# Reshaping a nanobody against a Malassezia protein

A tyrosine projects from a helix of the target, a ribosomal protein/NADH dehydrogenase domain-containing protein from Malassezia. Together with a neighbouring strand and its flanking loops, this helix forms the site for a 117-residue nanobody. Every structure and outcome described here is a model's prediction, plausible but untested by experiment.

Target sequence: MSSVLSKAFPAVVKEIRLHLSPTGTGSAGARKFLETNYKTIKQNNPNLPFLVREAEKTPARLIMRMERGAERDVDINALEPRAIEKKIAELLK

Starting nanobody: QVQLQESGGGLVQAGGSLRLSCKASGISVRHYAMTWYRQAPGKERELVALIFPLGMIITVDSVKGRFTISRDNVQNTVYLEMNNLKPEDTAVYYCNAQDQDTGRQYWGQGTQVTVSS

Backbone model:
């Protein structure tokens, strides 16, 4: 199965926020996910806000804002980058 | 009025170095995700490196180990140190600031970097 990141996200997705710690071990996978995929995400979604909100000691979490302010979110703390991709794919269903 | 002004571009031989500067006014660079993009003729604009408000840095693989982004919060300036330059690094380099709360973006006008063999 192709990565969910290789194409633009569905138009119903209006914003993605990624919460993480810049230093915490629970965010190591999220930081690696960004390092590996941020360029691709921005290239495939040039007008979609992809926001990274840092805080010390915060668990890693990904939030998608959909049409009319509806939000979906998932705990990605301590997940490896590929597991984070899978969670993103699950949120899009 | 927000303004981002790039400087430091120019003509340089392959293997050489340049330091680009992006001086901001109307925003504090320490509160924004600050990104360098580049665009070569006939190509899409591409991300090169960025620094987030708390200092996390992303550098793309094609320039990793050669380019370094940094930020001076007192001078309100972001830098891109480019070493071991190659002809494929030839592009207009743009500074971008993005508010991580609202998603609002601001762009500079760009500075030309030309790397000759």
């Amino acid at each position: 199965m192709s990565s969910v990141l290789s194409k633009a996200f569905p138009a119903v997705v209006k914003e993605i926020r990624l919460h993480l710690s810049p230093t915490g071990t629970g965010s190591a996978g999220a930081r690696k996910f960004l390092e590996t995929n941020y360029k691709t995400i921005k290239q495939n979604n040039p007008n979609l806000p992809f926001l990274v909100r840092e805080a010390e000691k915060t668990p890693a979490r990904l939030i998608m804002r959909m049409e009319r302010g509806a939000e979906r979110d998932v705990d990605i703390n301590a997940l490896e980058p590929r597991a984070i991709e899978k969670k993103i794919a699950e949120l899009l269903k | 009025q927000v303004q981002l002004q790039e400087s430091g571009g120019g003509l340089v031989q392959a293997g050489g170095s340049l330091r680009l500067s992006c001086k901001a006014s109307g925003i504090s660079v320490r509160h924004y995700a600050m990104t360098w993009y580049r665009q070569a003729p006939g190509k899409e604009r591409e991300l090169v490196a960025l620094i987030f408000p708390l200092g996390m840095i992303i550098t793309v693989d094609s320039v990793k180990g050669r380019f370094t982004i940094s930020r001076d919060n007192v001078q309100n300036t972001v830098y891109l140190e480019m070493n071991n330059l190659k002809p494929e690094d030839t592009a207009v380099y743009y500074c971008n600031a993005q508010d991580q709360d609202t998603g609002r973006q601001y762009w500079g006008q760009g500075t030309q970097v030309t790397v000759s063999s």

Residues are numbered sequentially along each chain, not by an antibody scheme. The nanobody's CDR2 lies against the target's Tyr38 and Glu54, its CDR3 meets the strand at Val52 and Arg53, and its framework pairs with Lys39 and Glu35 on the helix. All mutations are in the nanobody, and each candidate is compared with the parent sequence, the best design up to that point.

## 1. Asp101 to Gln

Asp101 in CDR3 holds the target's Arg53 through a salt bridge and a backbone hydrogen bond. Against the parent sequence, the Gln variant is predicted to be an equally good binder, and it is not retained.

Gln101 gives up the salt bridge but keeps the hydrogen bond. The charge pair apparently contributes little, as is common when water competes for both partners.

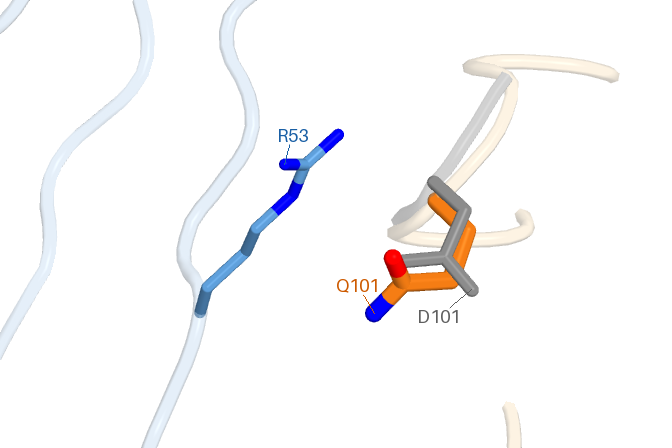
Asp101 to Gln beside Arg53, with the old side chain in gray, the new one in orange and target residues in blue. Throughout, dashed lines are the polar contacts of just the one model drawn; a bond that most other predictions lack is treated as absent in the text.

## 2. Tyr32 to Arg and Gln98 to Glu

Tyr32 in CDR1 has no lasting contact with the target, while Gln98 in CDR3 grazes the target's Tyr38, Lys42 and Pro49 to Leu51. With both mutations applied, binding should persist unchanged, so the parent sequence stands.

Arg32 also stays out of the interface, and Glu98 forms a salt bridge with the target's Lys42. The cost of stripping water from these charges may offset their attraction.

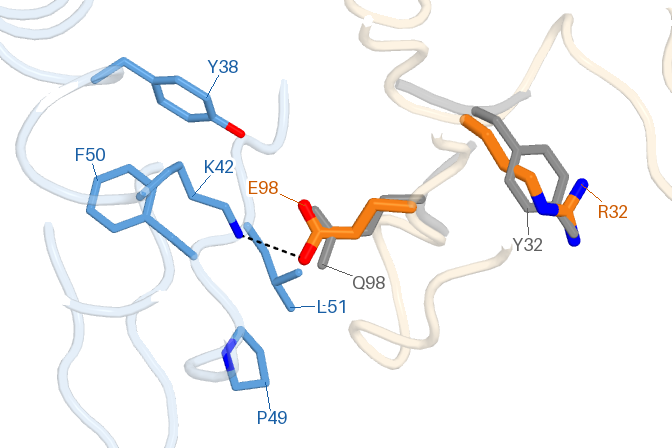
Gln98 to Glu and Tyr32 to Arg, with the target's Tyr38, Lys42, Pro49, Phe50 and Leu51.

## 3. Phe52 to Met

Phe52 in CDR2 rests against the target's Tyr38, Val52 and Glu54. For the Met variant, predicted binding strength falls, and Phe stays.

Met52 still reaches the target's Val52 and Glu54 but loses Tyr38. A slender, flexible chain probably cannot replace the broad face of a ring here.

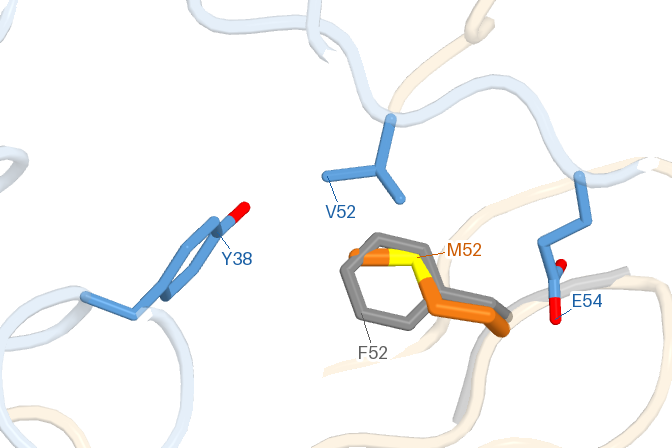
Phe52 to Met, with the target's Tyr38, Val52 and Glu54.

## 4. Phe52 to Trp

The same Phe52, lying between the target's Tyr38 and its strand, now becomes Trp. The predicted verdict is a gain, and this candidate becomes the parent sequence.

Trp52 keeps the target's Tyr38 and Val52 and exchanges Glu54 for Leu34. The order of Met, Phe and Trp suggests that this hydrophobic patch rewards a large aromatic surface.

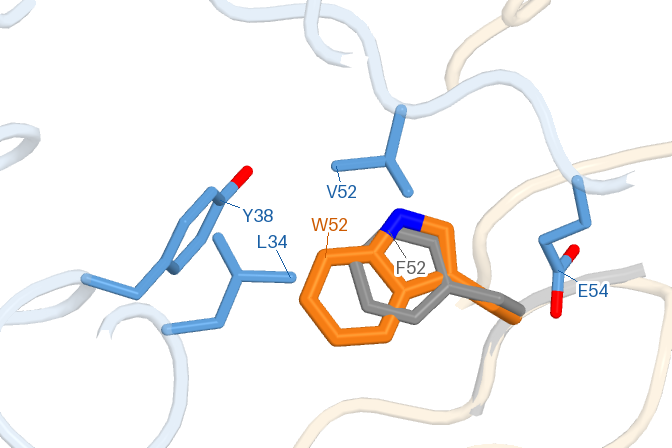
Phe52 to Trp, with the target's Leu34, Tyr38, Val52 and Glu54.

## 5. Gln98 to Met and Gln100 to Tyr

In CDR3, Gln98 now leans on the target's Leu51. Gln100 hydrogen-bonds to the backbone of the target's Val52 and, through its own backbone, to Arg53. Introducing Met and Tyr brings a decline in modelled binding, and both are discarded.

Met98 only brushes the target's Tyr38 and Phe50. Tyr100 lies against Arg53 without either hydrogen bond, and the nanobody's Asp101 loses its backbone bond too. New contacts from CDR2 to the target's Glu54 apparently do not compensate for the loosened CDR3, although neither mutation can be blamed individually.

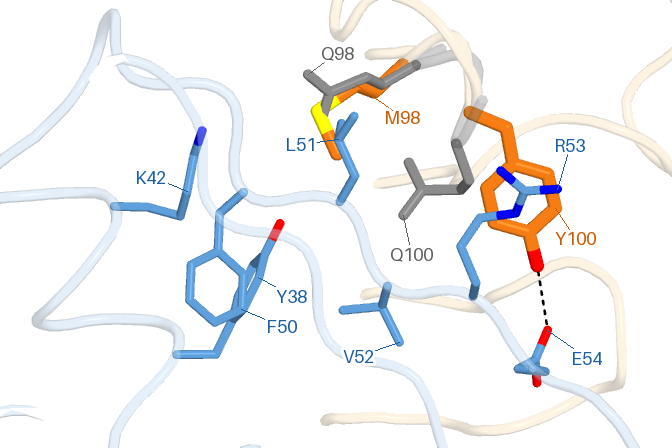
Gln100 to Tyr and Gln98 to Met, with the target's Tyr38, Lys42 and Phe50 to Glu54.

## 6. Leu54 to Phe

The nanobody's Leu54, in CDR2, touches the target's Pro22 and Glu54 and makes a backbone hydrogen bond to the latter. With Phe here, the candidate is expected to bind more strongly and becomes the parent sequence.

Phe54 loses the hydrogen bond but extends to the target's Leu20, while the nanobody's Met56 gains contact with Leu34 and Glu35 on the helix. The wider packing plausibly outweighs the lost bond.

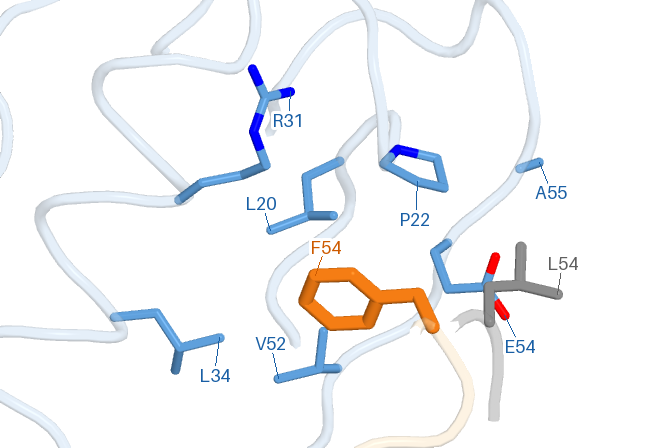
Leu54 to Phe, with target residues including Leu20, Pro22 and Glu54.

## 7. Leu50 to Val and Phe54 to Leu

Leu50 in CDR2 sits against the target's Tyr38, and Phe54 covers its Leu20, Pro22 and Glu54. The variant with Val50 and a restored Leu54 is probably the stronger binder, and both mutations are carried forward.

Val50 keeps Tyr38, and Leu54 recovers its backbone hydrogen bond. The nanobody's Glu46 pairs with the target's Lys39, Leu47 reaches Lys42 and Trp52 reaches Glu54, although Trp52 and Met56 give up some helix contacts. This sequence differs from candidate 4 only by Val50, which points to that residue as beneficial. Its shorter side chain may let the framework settle against the helix.

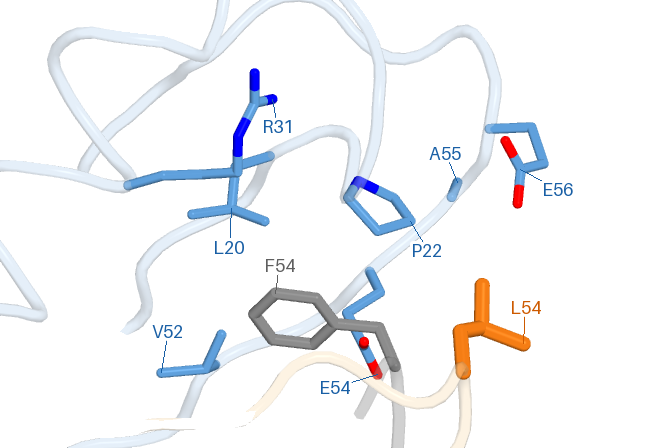
Phe54 to Leu, with target residues including Leu20, Pro22 and Glu54.

## 8. Gly55 to Leu

Gly55 in CDR2 makes only slight contact with the target's Glu54. When Leu replaces it, binding should stay about the same, and Gly is kept.

Leu55 comes no closer, although the nanobody's Met56 picks up the target's Pro22. The added side chain seems to find little surface to cover.

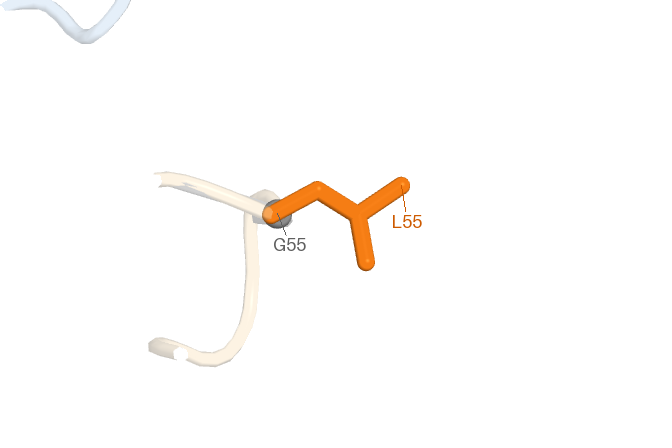
Gly55 to Leu, with no target residue near enough to be drawn.

## 9. Gln98 to Glu

Gln98 now hydrogen-bonds to the target's Lys42 and rests on Leu51. For the Glu variant, predicted binding strength holds steady, leaving the parent sequence in place.

Glu98 forms a salt bridge with Lys42 but loses the packing on Leu51. As in candidate 2, the charge pair appears to offer no net advantage over the neutral amide.

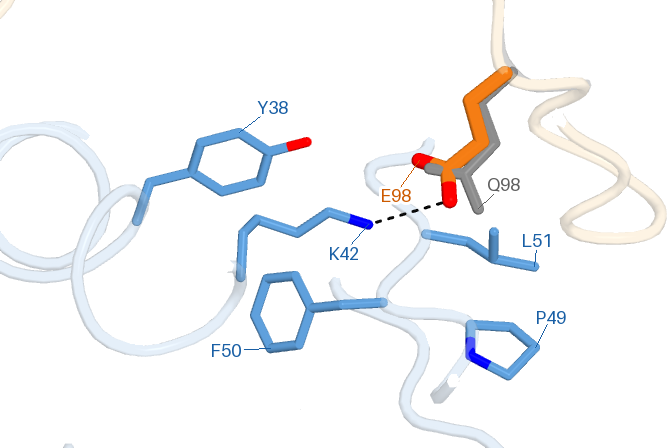
Gln98 to Glu, with the target's Tyr38, Lys42, Pro49, Phe50 and Leu51.

## 10. Gly103 to Gln

Gly103 in CDR3 passes lightly over the target's Pro49 and Leu51. With Gln here, the computed verdict is a large loss, and the mutation is dropped.

Gln103 hydrogen-bonds to the target's Glu15 and presses on Pro49, and Met56 gains a backbone bond to the target's Glu54. However, the nanobody's Gln98 leaves Leu51, and Asp101 loses its backbone bond to Arg53. The loop may need glycine's small size or backbone freedom to lie along the strand.

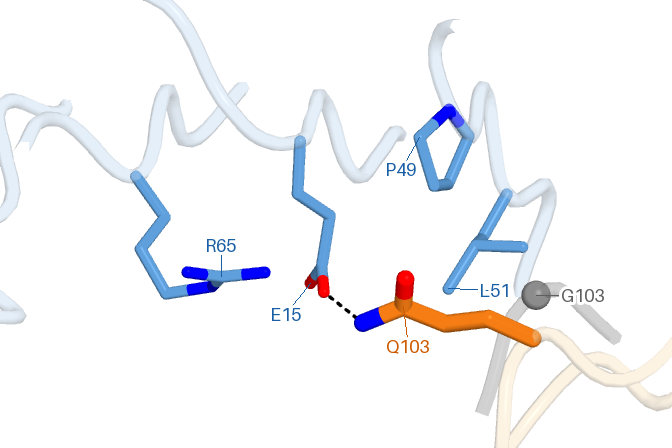
Gly103 to Gln, with the target's Glu15, Pro49, Leu51 and Arg65.

## 11. Met56 to Gln

Met56 in CDR2 contacts the target's Leu20 and Arg31. Introducing Gln lowers the expected affinity, so Met remains.

Gln56 keeps Arg31 but loses Leu20. The two side chains are similar in length, so the likely difference is polarity: an amide is a poor partner for leucine.

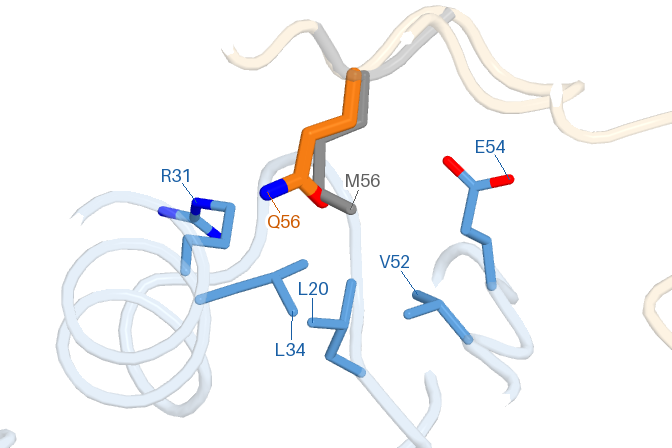
Met56 to Gln, with target residues including Leu20, Arg31 and Leu34.

## 12. Gln100 to Phe and Gln105 to Arg

Gln100 hydrogen-bonds to the target's Val52 and Arg53, while Gln105, also in CDR3, skims its Lys42 and Pro46. This candidate is predicted to bind more weakly than the parent sequence and is set aside.

Phe100 lies on the target's Arg53 and makes a backbone bond to Arg17, while Asp101 loses its bond to Arg53, as it did alongside Tyr100. Arg105 bonds to the backbone of the target's Pro46 but brings a positive charge near Lys42. Either loop displacement or repulsion could outweigh the contacts that Met56 gains with the target's Pro22 and Glu54.

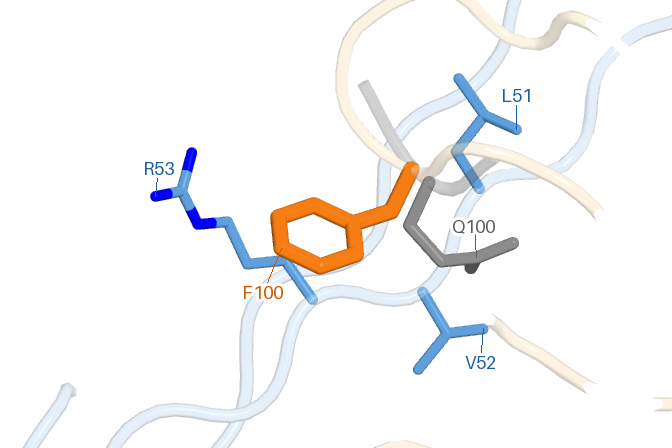
Gln100 to Phe, with the target's Leu51, Val52 and Arg53.

## 13. Asp101 to Glu

In the present parent sequence, Asp101 holds the target's Arg53 through a backbone hydrogen bond alone. The Glu variant is probably an equally good binder, and Asp stays.

Glu101 makes the same bond, and its extra length yields no salt bridge. Together with candidate 1, this suggests that the position contributes mainly through its backbone.

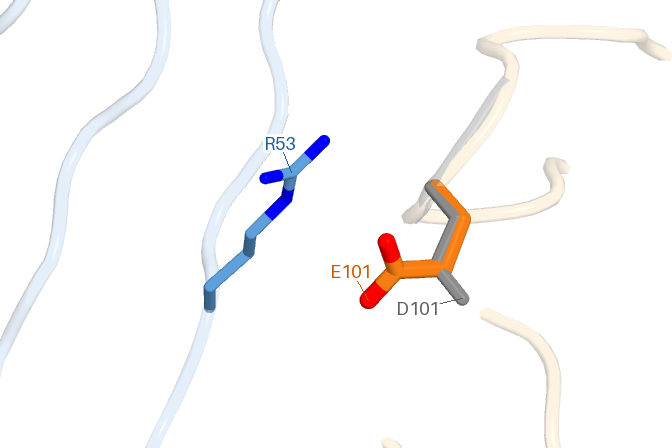
Asp101 to Glu, with the target's Arg53.

## 14. Val50 to Ile and Gln98 to Arg

Val50 touches the target's Tyr38, and Gln98 engages its Lys42 and Leu51. When both mutations are applied, binding should weaken, so neither is kept.

Ile50 and Arg98 preserve the packing on Tyr38 and Leu51, but the hydrogen bond to Lys42 gives way to a meeting of positive charges. The nanobody's Leu47 also loses Lys42. Repulsion is a plausible cause, though extra bulk at position 50 may share the responsibility.

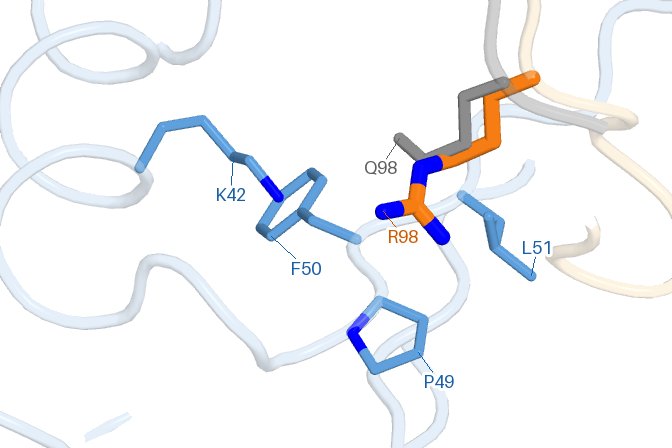
Gln98 to Arg, with the target's Lys42, Pro49, Phe50 and Leu51.

## 15. Leu54 to Asp

The nanobody's Leu54 rests on the target's Pro22 and Glu54, with a backbone bond to the latter. For the Asp variant, predicted binding strength drops sharply, and the candidate is rejected.

The model finds no reliable binding arrangement, so new contacts cannot be assigned. Asp probably fails because it removes hydrophobic surface and places a negative charge near the target's Glu54 and Glu56.

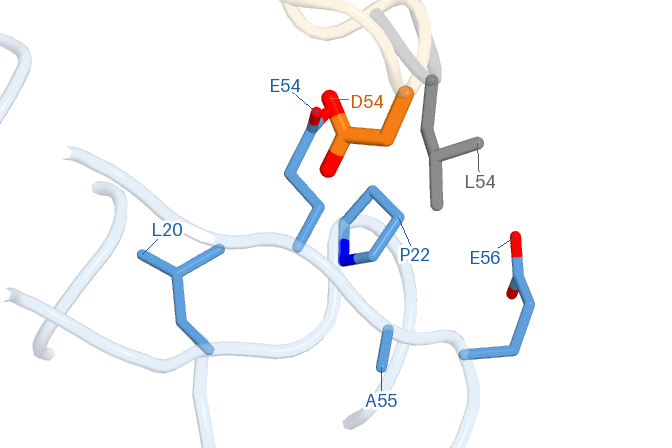
Leu54 to Asp, laid onto the earlier design's pose, with the target's Leu20, Pro22, Glu54, Ala55 and Glu56.

## 16. Asp101 to Ser and Gly103 to Arg

Asp101 makes its backbone bond to the target's Arg53, and Gly103 grazes Pro49 and Leu51. For the double mutation, the predicted verdict is a loss, and the parent sequence stands.

Ser101 preserves the bond. Arg103 pairs with the target's Glu15 and covers Pro49 and Leu51, but it also approaches the positively charged Arg65. Meanwhile, the nanobody's Gln98 loses Lys42 and Leu51, and Leu47 loses Lys42. The resemblance to candidate 10 makes position 103 the likelier cause, although this pair does not isolate it.

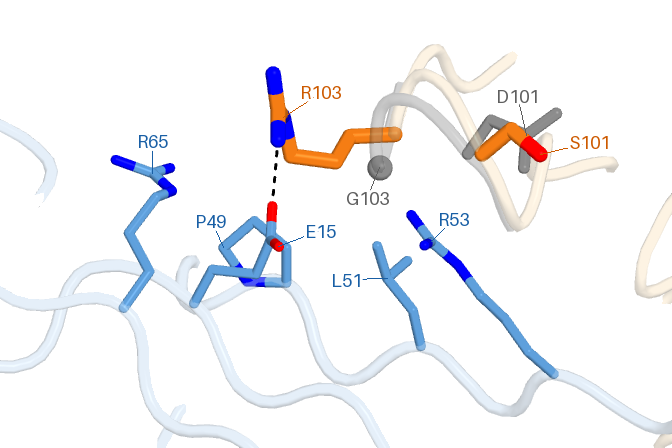
Gly103 to Arg and Asp101 to Ser, with the target's Glu15, Pro49, Leu51, Arg53 and Arg65.

## 17. Gln100 to Leu

Gln100 bonds through its side chain to the backbone of the target's Val52, and through its own backbone to Arg53. Introducing Leu improves modelled binding, and this candidate becomes the parent sequence.

Leu100 sacrifices the side-chain bond but keeps the backbone one, which Tyr100 and Phe100 both lost. The new contacts arise in CDR2: Leu54 reaches the target's Ala55, Gly55 makes a backbone bond to Glu54, and Met56 meets Pro22. Leu may let the whole nanobody seat more closely, but its own contacts do not explain the gain.

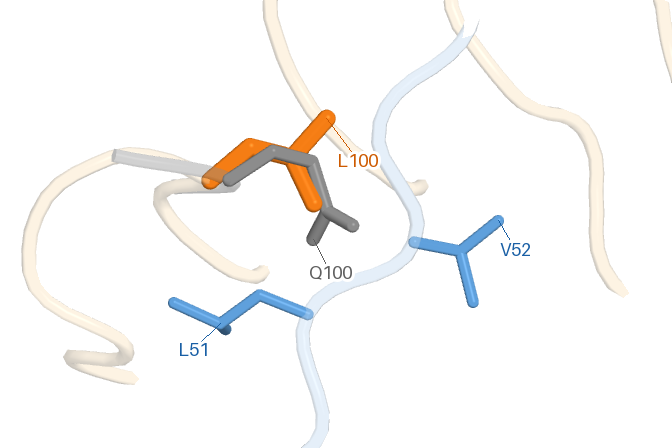
Gln100 to Leu, with the target's Leu51 and Val52.

## 18. Leu54 to Val

The nanobody's Leu54 now spans the target's Pro22, Glu54 and Ala55 and keeps its backbone bond. The Val variant is expected to bind more weakly, so Leu is retained.

Val54 holds Pro22, Glu54 and the bond but falls short of Ala55. The nanobody's Gly55 loses its hydrogen bond, and Met56 leaves the target's Leu20 and Pro22. Since both Leu and Phe serve here, the position seems to need reach as well as hydrophobicity.

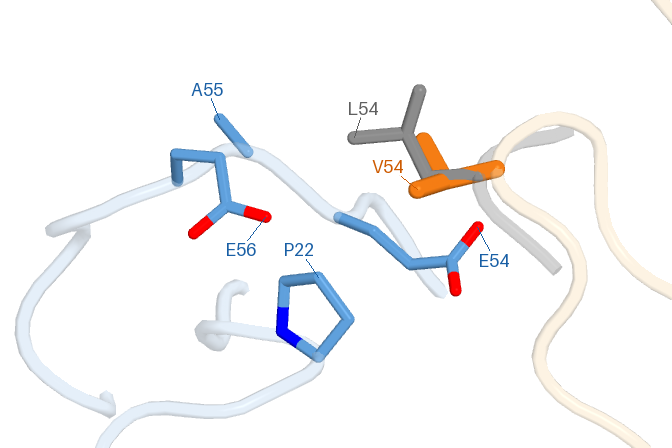
Leu54 to Val, with the target's Pro22, Glu54, Ala55 and Glu56.

## The resulting design

Candidate 17 is the best overall, carrying Leu50 to Val, Phe52 to Trp and Gln100 to Leu. Its interface is modelled with confidence, and it is predicted to bind far better than the starting nanobody.

Final sequence: QVQLQESGGGLVQAGGSLRLSCKASGISVRHYAMTWYRQAPGKERELVAVIWPLGMIITVDSVKGRFTISRDNVQNTVYLEMNNLKPEDTAVYYCNAQDLDTGRQYWGQGTQVTVSS

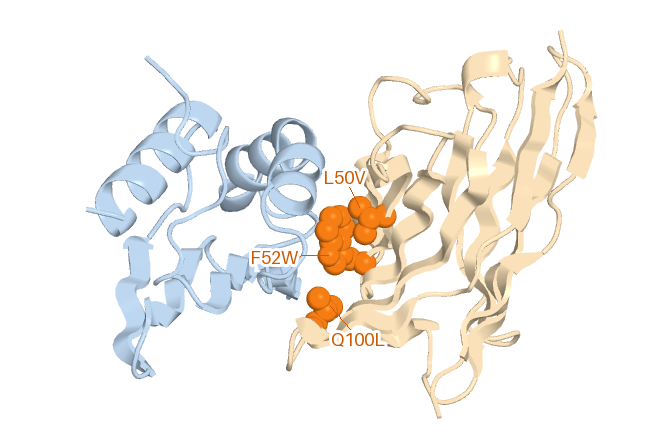
The final complex, with the target in pale blue, the nanobody in pale orange and side chains that differ from the start as orange spheres.

## What the target asks of a binder

The predictions favor hydrophobic side chains of the appropriate size around the target's Tyr38: a large aromatic at nanobody position 52 and a compact Val at 50, flanked by Leu47 and Ile58. Near the target's Leu20, Pro22 and Glu54, they favor Leu or Phe at position 54 and Met at 56. Shortening position 54 or making 56 polar is disfavored, and an acid at 54 especially so.

Along the strand, the favored designs keep backbone hydrogen bonds from CDR2 to the target's Glu54 and from CDR3 to Arg53. Leu suits nanobody position 100, whereas aromatics there appear only in weaker double mutants. Position 103 is best left as Gly, Gln suffices at 98, and the side chains tried singly at 55 and 101 make little difference.

The framework's Glu46 pairs with the target's Lys39 in the final model, but added salt bridges bring no predicted gain, and both candidates that place Arg near the target's Lys42 fare worse. Overall, the predictions favor close packing and an undisturbed CDR3 over additional charge.